# Mutating a nanobody against an ArsR-type helix-turn-helix protein

The target is an HTH arsR-type domain-containing protein from Pseudomonadota.

Target sequence: MIDVDLAHKALAHPFRRIVLRWLKAPDTLLANAARLRSQHGVPLSSIAARSGLSQSTVSAHIAVLCEAGLIVATQVGQWRFVARDDSGIAAFVAQVVSDL

Starting nanobody, numbered sequentially along the chain: QVQLQESGGGLVQPGGSLRLSCAASGTTLGDHRTGWYRQAPGKERELVASITSTGFTSYAESVEGRFTISRDNVKNTLYLQMNSLKPEDTAMYYCRDYYWGSWGQGTQVTVSS

Backbone model:
């Protein structure tokens, strides 16, 4: 059984849905900073730059998405990378289809 | 620096049991969602079980009723108790802190007769 309550709450916020969409196509986030792409995803700073929000504001949204099981974040040195959790997202979608 | 080290894998017969451990340093496992993933040869890494910072557990349908995730906050260690193991449970198993972690080397679980 998958608990979907946190995922539904996380997705109620438009910016967090935008982040998930951007992470589907991370090259569009990195247009002028392609060298910053990592096997761990895209830098949090790229999300902040694209959105115009502060890094601390973006970090708070990332924490909500992580606790919901929709994304994962990785710290490498001073860089914080963000990526979709594809299996977690797939499990959530399957539960929604089953229940609704 | 967050470091996660998985252990407890091995070779086991169908119907057997194993307990995996994930020792953490550089993070407090109780502060964030943490979980176990597995990757079988030729397949994508998939979520097996996770536990929220508040202790709510979630399981993939394929393992529900057979696997139990737990966390020992004193030892800063995540566990996966695996019972009634089947050949399809054969995989490399990884633990992860959702907010701070990266993928480690994992621990191999092999279920064969």
């Amino acid at each position: 059984m998958i608990d979907v309550d946190l995922a539904h709450k996380a997705l109620a916020h438009p910016f967090r849905r935008i982040v998930l969409r951007w992470l589907k196509a991370p090259d569009t986030l990195l247009a002028n900073a392609a060298r910053l792409r990592s096997q761990h995803g895209v830098p949090l700073s790229s999300i902040a730059a694209r959105s115009g929000l502060s890094q601390s504001t973006v970090s708070a949204h990332i924490a909500v998405l992580c606790e919901a099981g929709l994304i994962v974040a990785t710290q490498v040195g001073q860089w914080r990378f963000v990526a979709r959790d594809d299996s977690g997202i797939a499990a959530f979608v399957a539960q929604v289809v089953s229940d609704l | 620096q967050v470091q996660l080290q998985e252990s407890g894998g091995g070779l086991v017969q169908p119907g057997g049991s194993l307990r995996l451990s994930c020792a953490a340093s550089g993070t407090t496992l109780g502060d964030h969602r943490t979980g176990w993933y597995r990757q079988a040869p030729g397949k994508e890494r998939e979520l097996v079980a996770s536990i929220t910072s508040t202790g709510f557990t979630s399981y993939a349908e394929s393992v529900e009723g057979r696997f139990t995730i737990s966390r020992d906050n004193v030892k800063n260690t995540l566990y996966l108790q695996m019972n009634s193991l089947k050949p399809e449970d054969t995989a490399m198993y990884y633990c992860r802190d959702y907010y701070w972690g990266s993928w480690g080397q994992g621990t191999q679980v092999t279920v064969s007769s």

All structures and binding effects here are model predictions, not experimental findings.

## Y59→F and G101→R

Taken as a pair, Y59→F and G101→R appeared to strongly disfavor predicted binding compared with the starting design. The binder's Y59, in CDR2, had only grazed target M1 and I2, while G101, in CDR3, had made a backbone hydrogen bond to target T74. The variant had no reliable pose. Arginine may have crowded that close backbone approach, though neither mutation was tested alone.

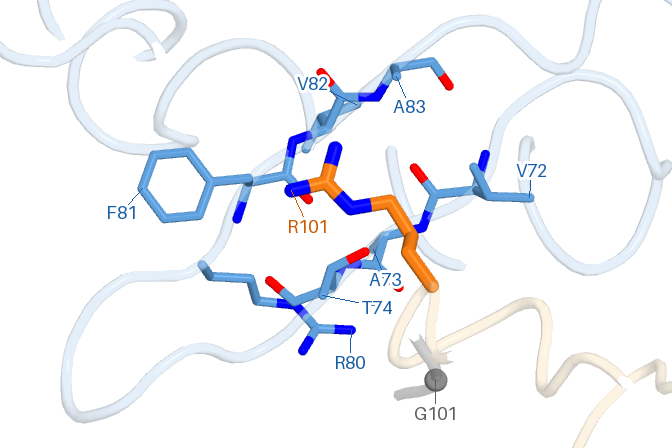
G101→R near target T74 and R80, overlaid on the earlier pose, with the old residue gray, the new one orange and the target blue. Only one of the repeated predictions is pictured each time, with dashes for its possible hydrogen bonds; the text follows the consensus of the predictions, so the two can differ.

## R33→K and G101→H

With R33→K and G101→H in place, the nanobody was predicted to bind far worse than the starting design, still the current lead. R33, in CDR1, had exchanged hydrogen bonds with target E67 and rested against both E67 and G69. Lysine keeps the charge but lacks arginine's flat, branched hydrogen-bonding tip, and histidine added bulk at 101. Either could explain why no convincing complex emerged.

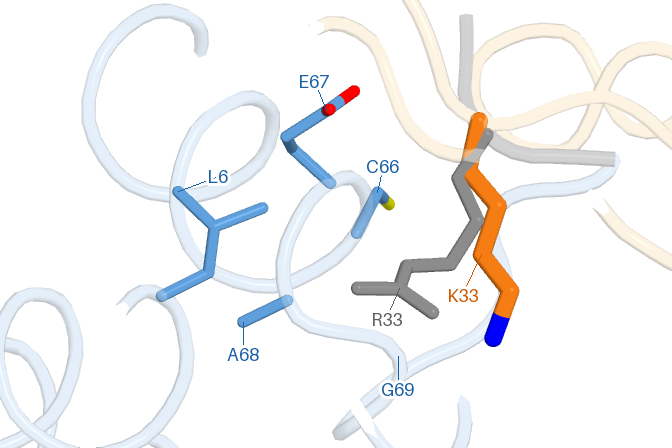
R33→K beside target E67 and G69.

## R33→Y, F56→L and R96→Q

In the variant with R33→Y, F56→L and R96→Q, predicted binding was much weaker than in the current lead. Besides R33's hold on E67, the mutations disturbed F56, which had leaned on target D3 from CDR2, and R96, which had hydrogen-bonded to target A73 and T74 from CDR3. With no trustworthy pose, their effects could not be separated.

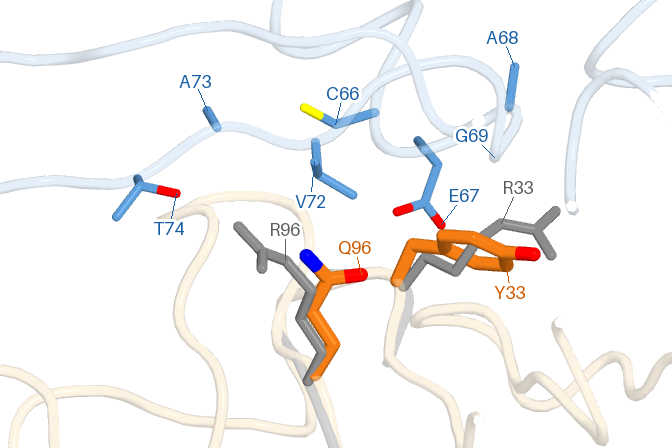
R33→Y and R96→Q, overlaid on the earlier pose near target E67, A73 and T74.

## R33→M and F56→K

R33→M with F56→K is worth a look because it sharply impaired predicted binding. Lysine might in principle have suited the acidic target D3, but methionine offers neither arginine's charge nor its side-chain hydrogen bonds near E67. The model could not place the nanobody with confidence.

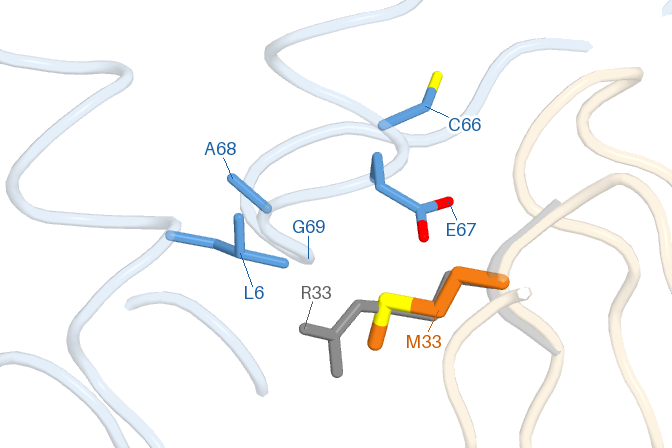
R33→M near target C66, E67 and G69.

## R96→V and Y99→F

Taken together, R96→V and Y99→F appeared to favor predicted binding, and this variant became the current lead. V96 gave up arginine's hydrogen bonds to A73 and T74 and only brushed target V72. Also in CDR3, Y99 had hydrogen-bonded to target S59 and R80 and touched A63, C66 and R80. F99 instead sat against I62, A63 and R80, a partly nonpolar patch that may suit a ring without a hydroxyl.

Elsewhere, the binder's G101 traded its bond to T74 for a backbone pairing with target Q75. F56 picked up target I2, S58 replaced E64 in bonding to target M1, and Y98 lost touch with G69. The gain may reflect this broader resettling.

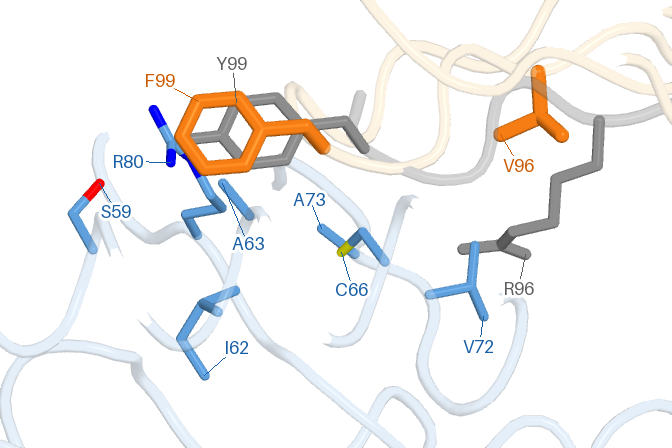
R96→V and Y99→F among target I62, A63, V72 and R80.

## S53→K and Y59→G

With the CDR2 mutations S53→K and Y59→G added, the nanobody was expected to bind better, and both were carried forward. K53 kept serine's backbone hydrogen bond to target E67 and swapped the side-chain bond for packing, bringing a positive charge near that glutamate. G59 paired its backbone with target M1, which tyrosine had hardly touched. Either change could have supplied the benefit.

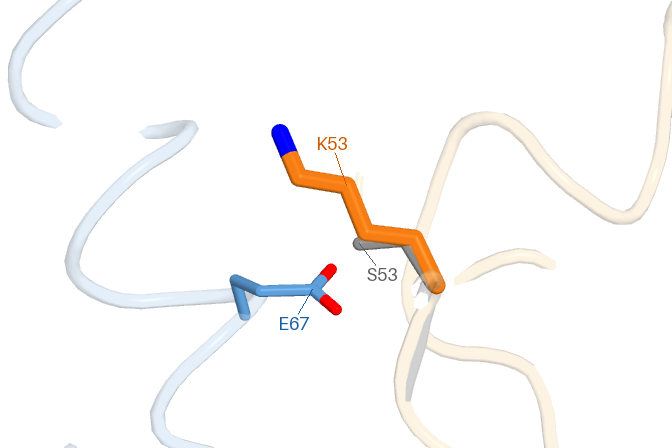
S53→K next to target E67.

## H32→Y and K53→H

In the H32→Y and K53→H variant, modelled binding was far weaker than in the current lead. Y32, in CDR1, skimmed target A63 as well as the E67 that histidine had brushed. H53 retained lysine's contacts and added a hydrogen bond to E67, and R33 gained one to the backbone of target C66. These contacts do not explain the drop, a reminder that extra hydrogen bonds guarantee nothing.

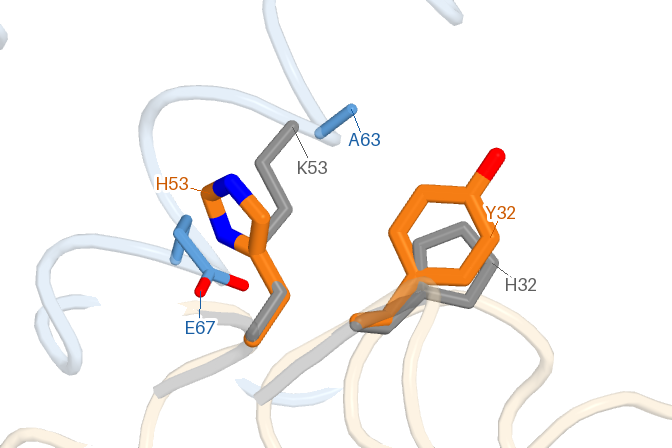
H32→Y and K53→H beside target A63 and E67.

## T52→S, F56→S and S58→L

The CDR2 trio of T52→S, F56→S and S58→L is worth a look because it improved predicted binding, giving a new current lead. S52, like threonine, lay just within reach of target L6 and E67. S56 kept the contact with D3 but lost I2. L58 surrendered the hydrogen bond to M1 for light contacts with target I2, G88 and A91, and the binder's Y98 gained target I71.

A small polar residue beside an aspartate and a leucine facing nonpolar residues both make chemical sense, but no single mutation could be credited.

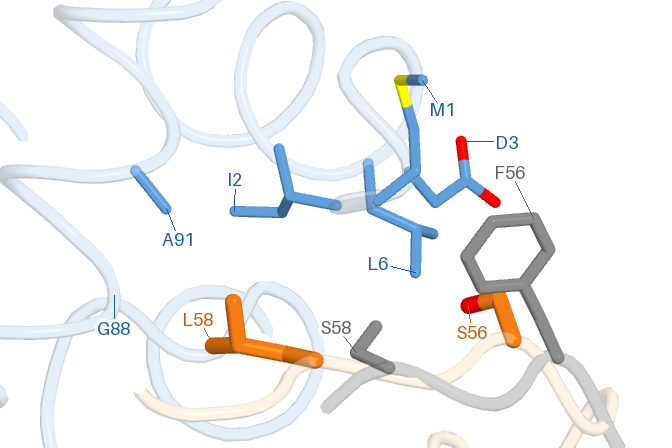
F56→S and S58→L near target I2, D3, G88 and A91.

## T57→V and F99→Q

Taken as a pair, T57→V and F99→Q appeared to disfavor predicted binding, so the current lead stayed. In CDR2, V57 made a backbone pairing with target M1, where threonine had only glanced off M1 and I2, and L58 settled against G88. Q99 still touched target A63, as F99 had. Glutamine may be a poorer partner for that nonpolar spot, but the contacts alone do not account for the loss.

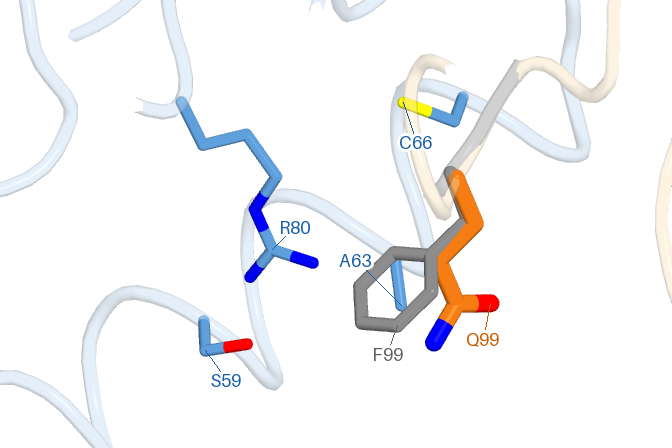
F99→Q near target A63, C66 and R80.

## R33→N and G101→L

With R33→N and G101→L in place, the nanobody was expected to bind far worse, and its pose was uncertain. Asparagine is neutral and probably too short to reproduce arginine's contacts with E67 and G69. Leucine put a branched side chain where glycine had paired with the backbone of target Q75.

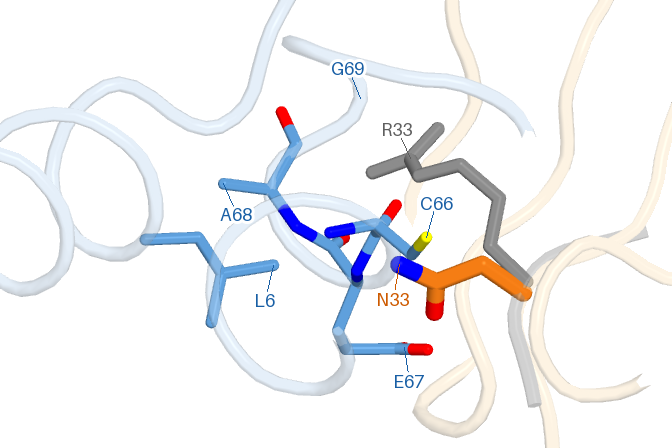
R33→N, overlaid on the earlier pose beside target E67 and G69.

## K53→N and G101→N

In the K53→N and G101→N variant, predicted binding fell well below the current lead, with no dependable pose. N53 removed a positive charge beside target E67, although neutral serine had been tolerated there earlier. That casts suspicion on position 101, where even asparagine may have hindered the pairing with Q75.

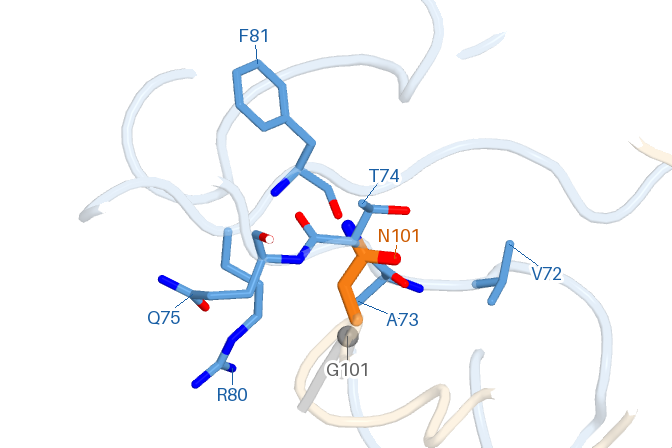
G101→N, overlaid on the earlier pose near target T74 and Q75.

## R33→H and G101→I

R33→H with G101→I is worth a look because it greatly weakened predicted binding. Histidine is shorter than arginine and mostly uncharged, so it seems a poor substitute beside E67. Isoleucine branches right next to the backbone that had met Q75. No credible pose showed which mattered more.

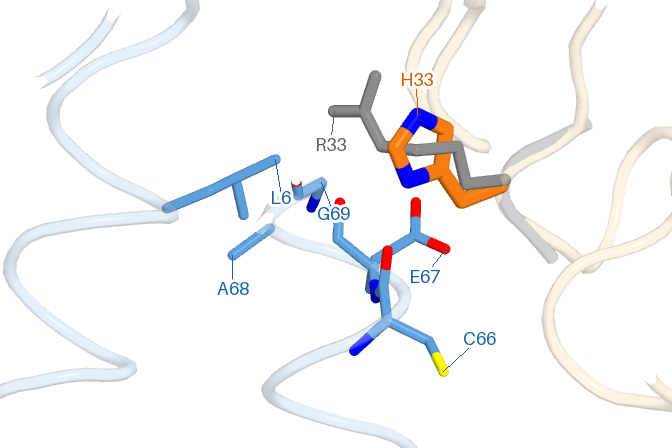
R33→H, overlaid on the earlier pose near target E67 and G69.

## R33→V and F99→D

Taken together, R33→V and F99→D appeared to count heavily against predicted binding, and the model found no settled pose. Valine cannot make arginine's side-chain hydrogen bond to the target backbone at E67. Aspartate replaced the ring against A63 with a charge, which is usually costly to bury.

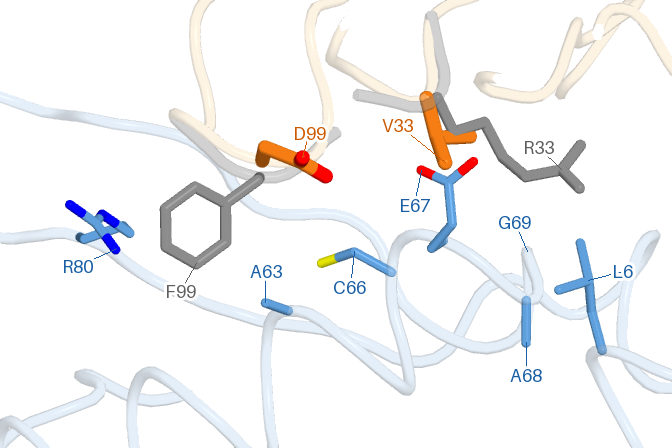
R33→V and F99→D, overlaid on the earlier pose near target A63, E67 and R80.

## T57→W, F99→L and G101→L

With T57→W, F99→L and G101→L in place, predicted binding was far poorer and the placement unreliable. Tryptophan added bulk where T57 had skirted target M1 and I2, while L99 stayed nonpolar in the position that had faced A63. Losing the glycine opposite Q75 was again a plausible cause, though not an isolated one.

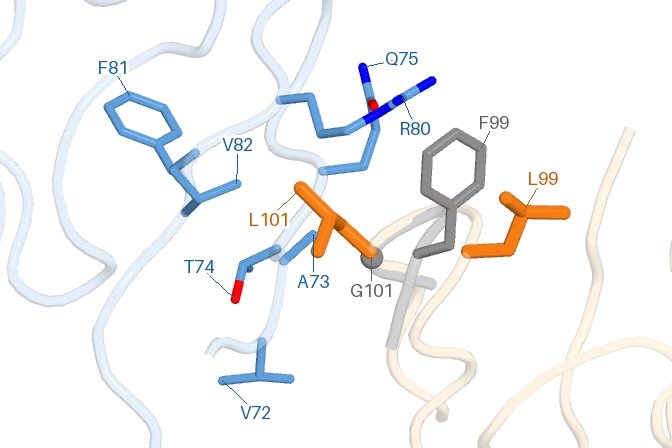
F99→L and G101→L, overlaid on the earlier pose near target Q75 and R80.

## R33→Y, K53→R and Y98→F

In the variant with R33→Y, K53→R and Y98→F, expected binding was much weaker than in the current lead, and no clear pose formed. Y98, in CDR3, had nestled against target C66, I71 and V72, paired its backbone with A73 and hydrogen-bonded to D85. Phenylalanine lacks the hydroxyl for that last bond. R53 preserved the charge near E67, but evidently did not offset the other changes.

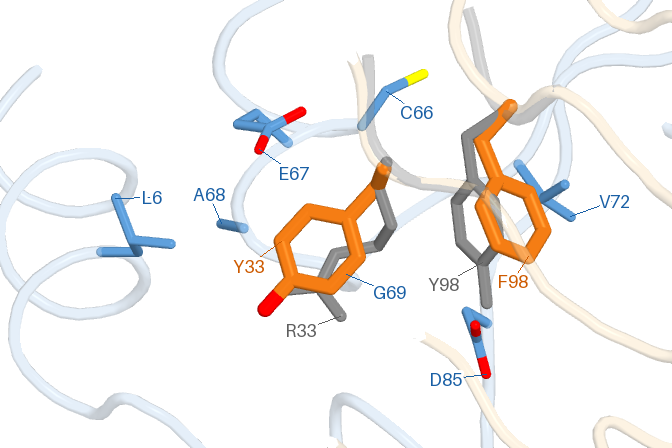
R33→Y and Y98→F, overlaid on the earlier pose among target E67, V72 and D85.

## R33→H and K53→E

R33→H with K53→E is worth a look because it severely reduced predicted binding. Both positive side chains that had met target E67 were gone, and one was replaced by a negative charge. Repulsion is a reasonable guess, but the pose was too uncertain to confirm it.

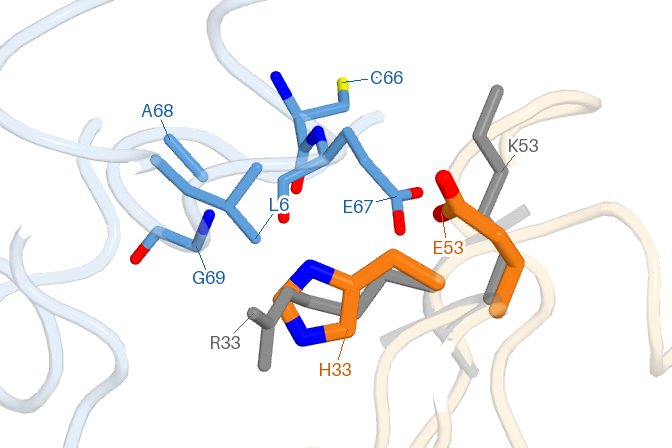
R33→H and K53→E, overlaid on the earlier pose around target E67.

## The best design and what the target favors

The best design came from the T52→S, F56→S and S58→L variant, which also carried R96→V, Y99→F, S53→K and Y59→G. It had a confidently modelled interface and was predicted to bind far better than the starting nanobody.

Final sequence: QVQLQESGGGLVQPGGSLRLSCAASGTTLGDHRTGWYRQAPGKERELVASISKTGSTLGAESVEGRFTISRDNVKNTLYLQMNSLKPEDTAMYYCVDYFWGSWGQGTQVTVSS

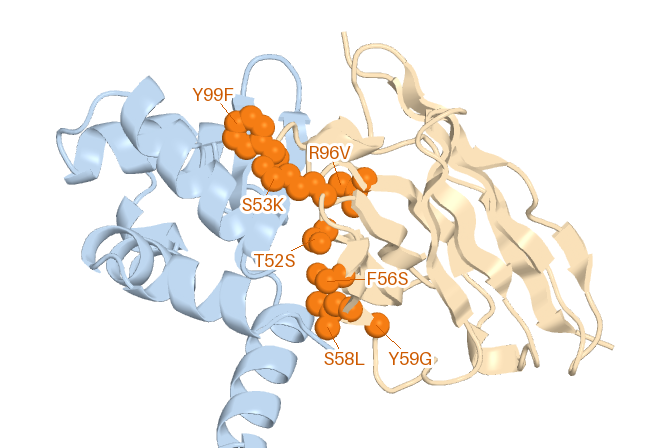
The final complex, with the target pale blue, the binder pale orange and the mutated side chains as orange spheres.

The predictions favor arginine at binder position 33 and lysine at 53, both meeting target E67. In CDR3, they favor tyrosine at 98 to span the nonpolar I71 and V72 and the acidic D85, phenylalanine at 99 against A63, and glycine at 101 for backbone pairing with Q75. Valine at 96, serine at 56 and leucine at 58 accompanied gains. Binder W100 against target R80, and the framework contacts of Y37 with D85, R45 with H40 and T74, L47 with S87, and W103 with A73 and T74, completed the interface but were never varied.

The predictions argue most consistently against replacing R33 or G101: every variant that did so lost a reliable pose, although each carried other mutations too. More tentatively, they disfavor a negative charge beside E67 and glutamine or aspartate at 99.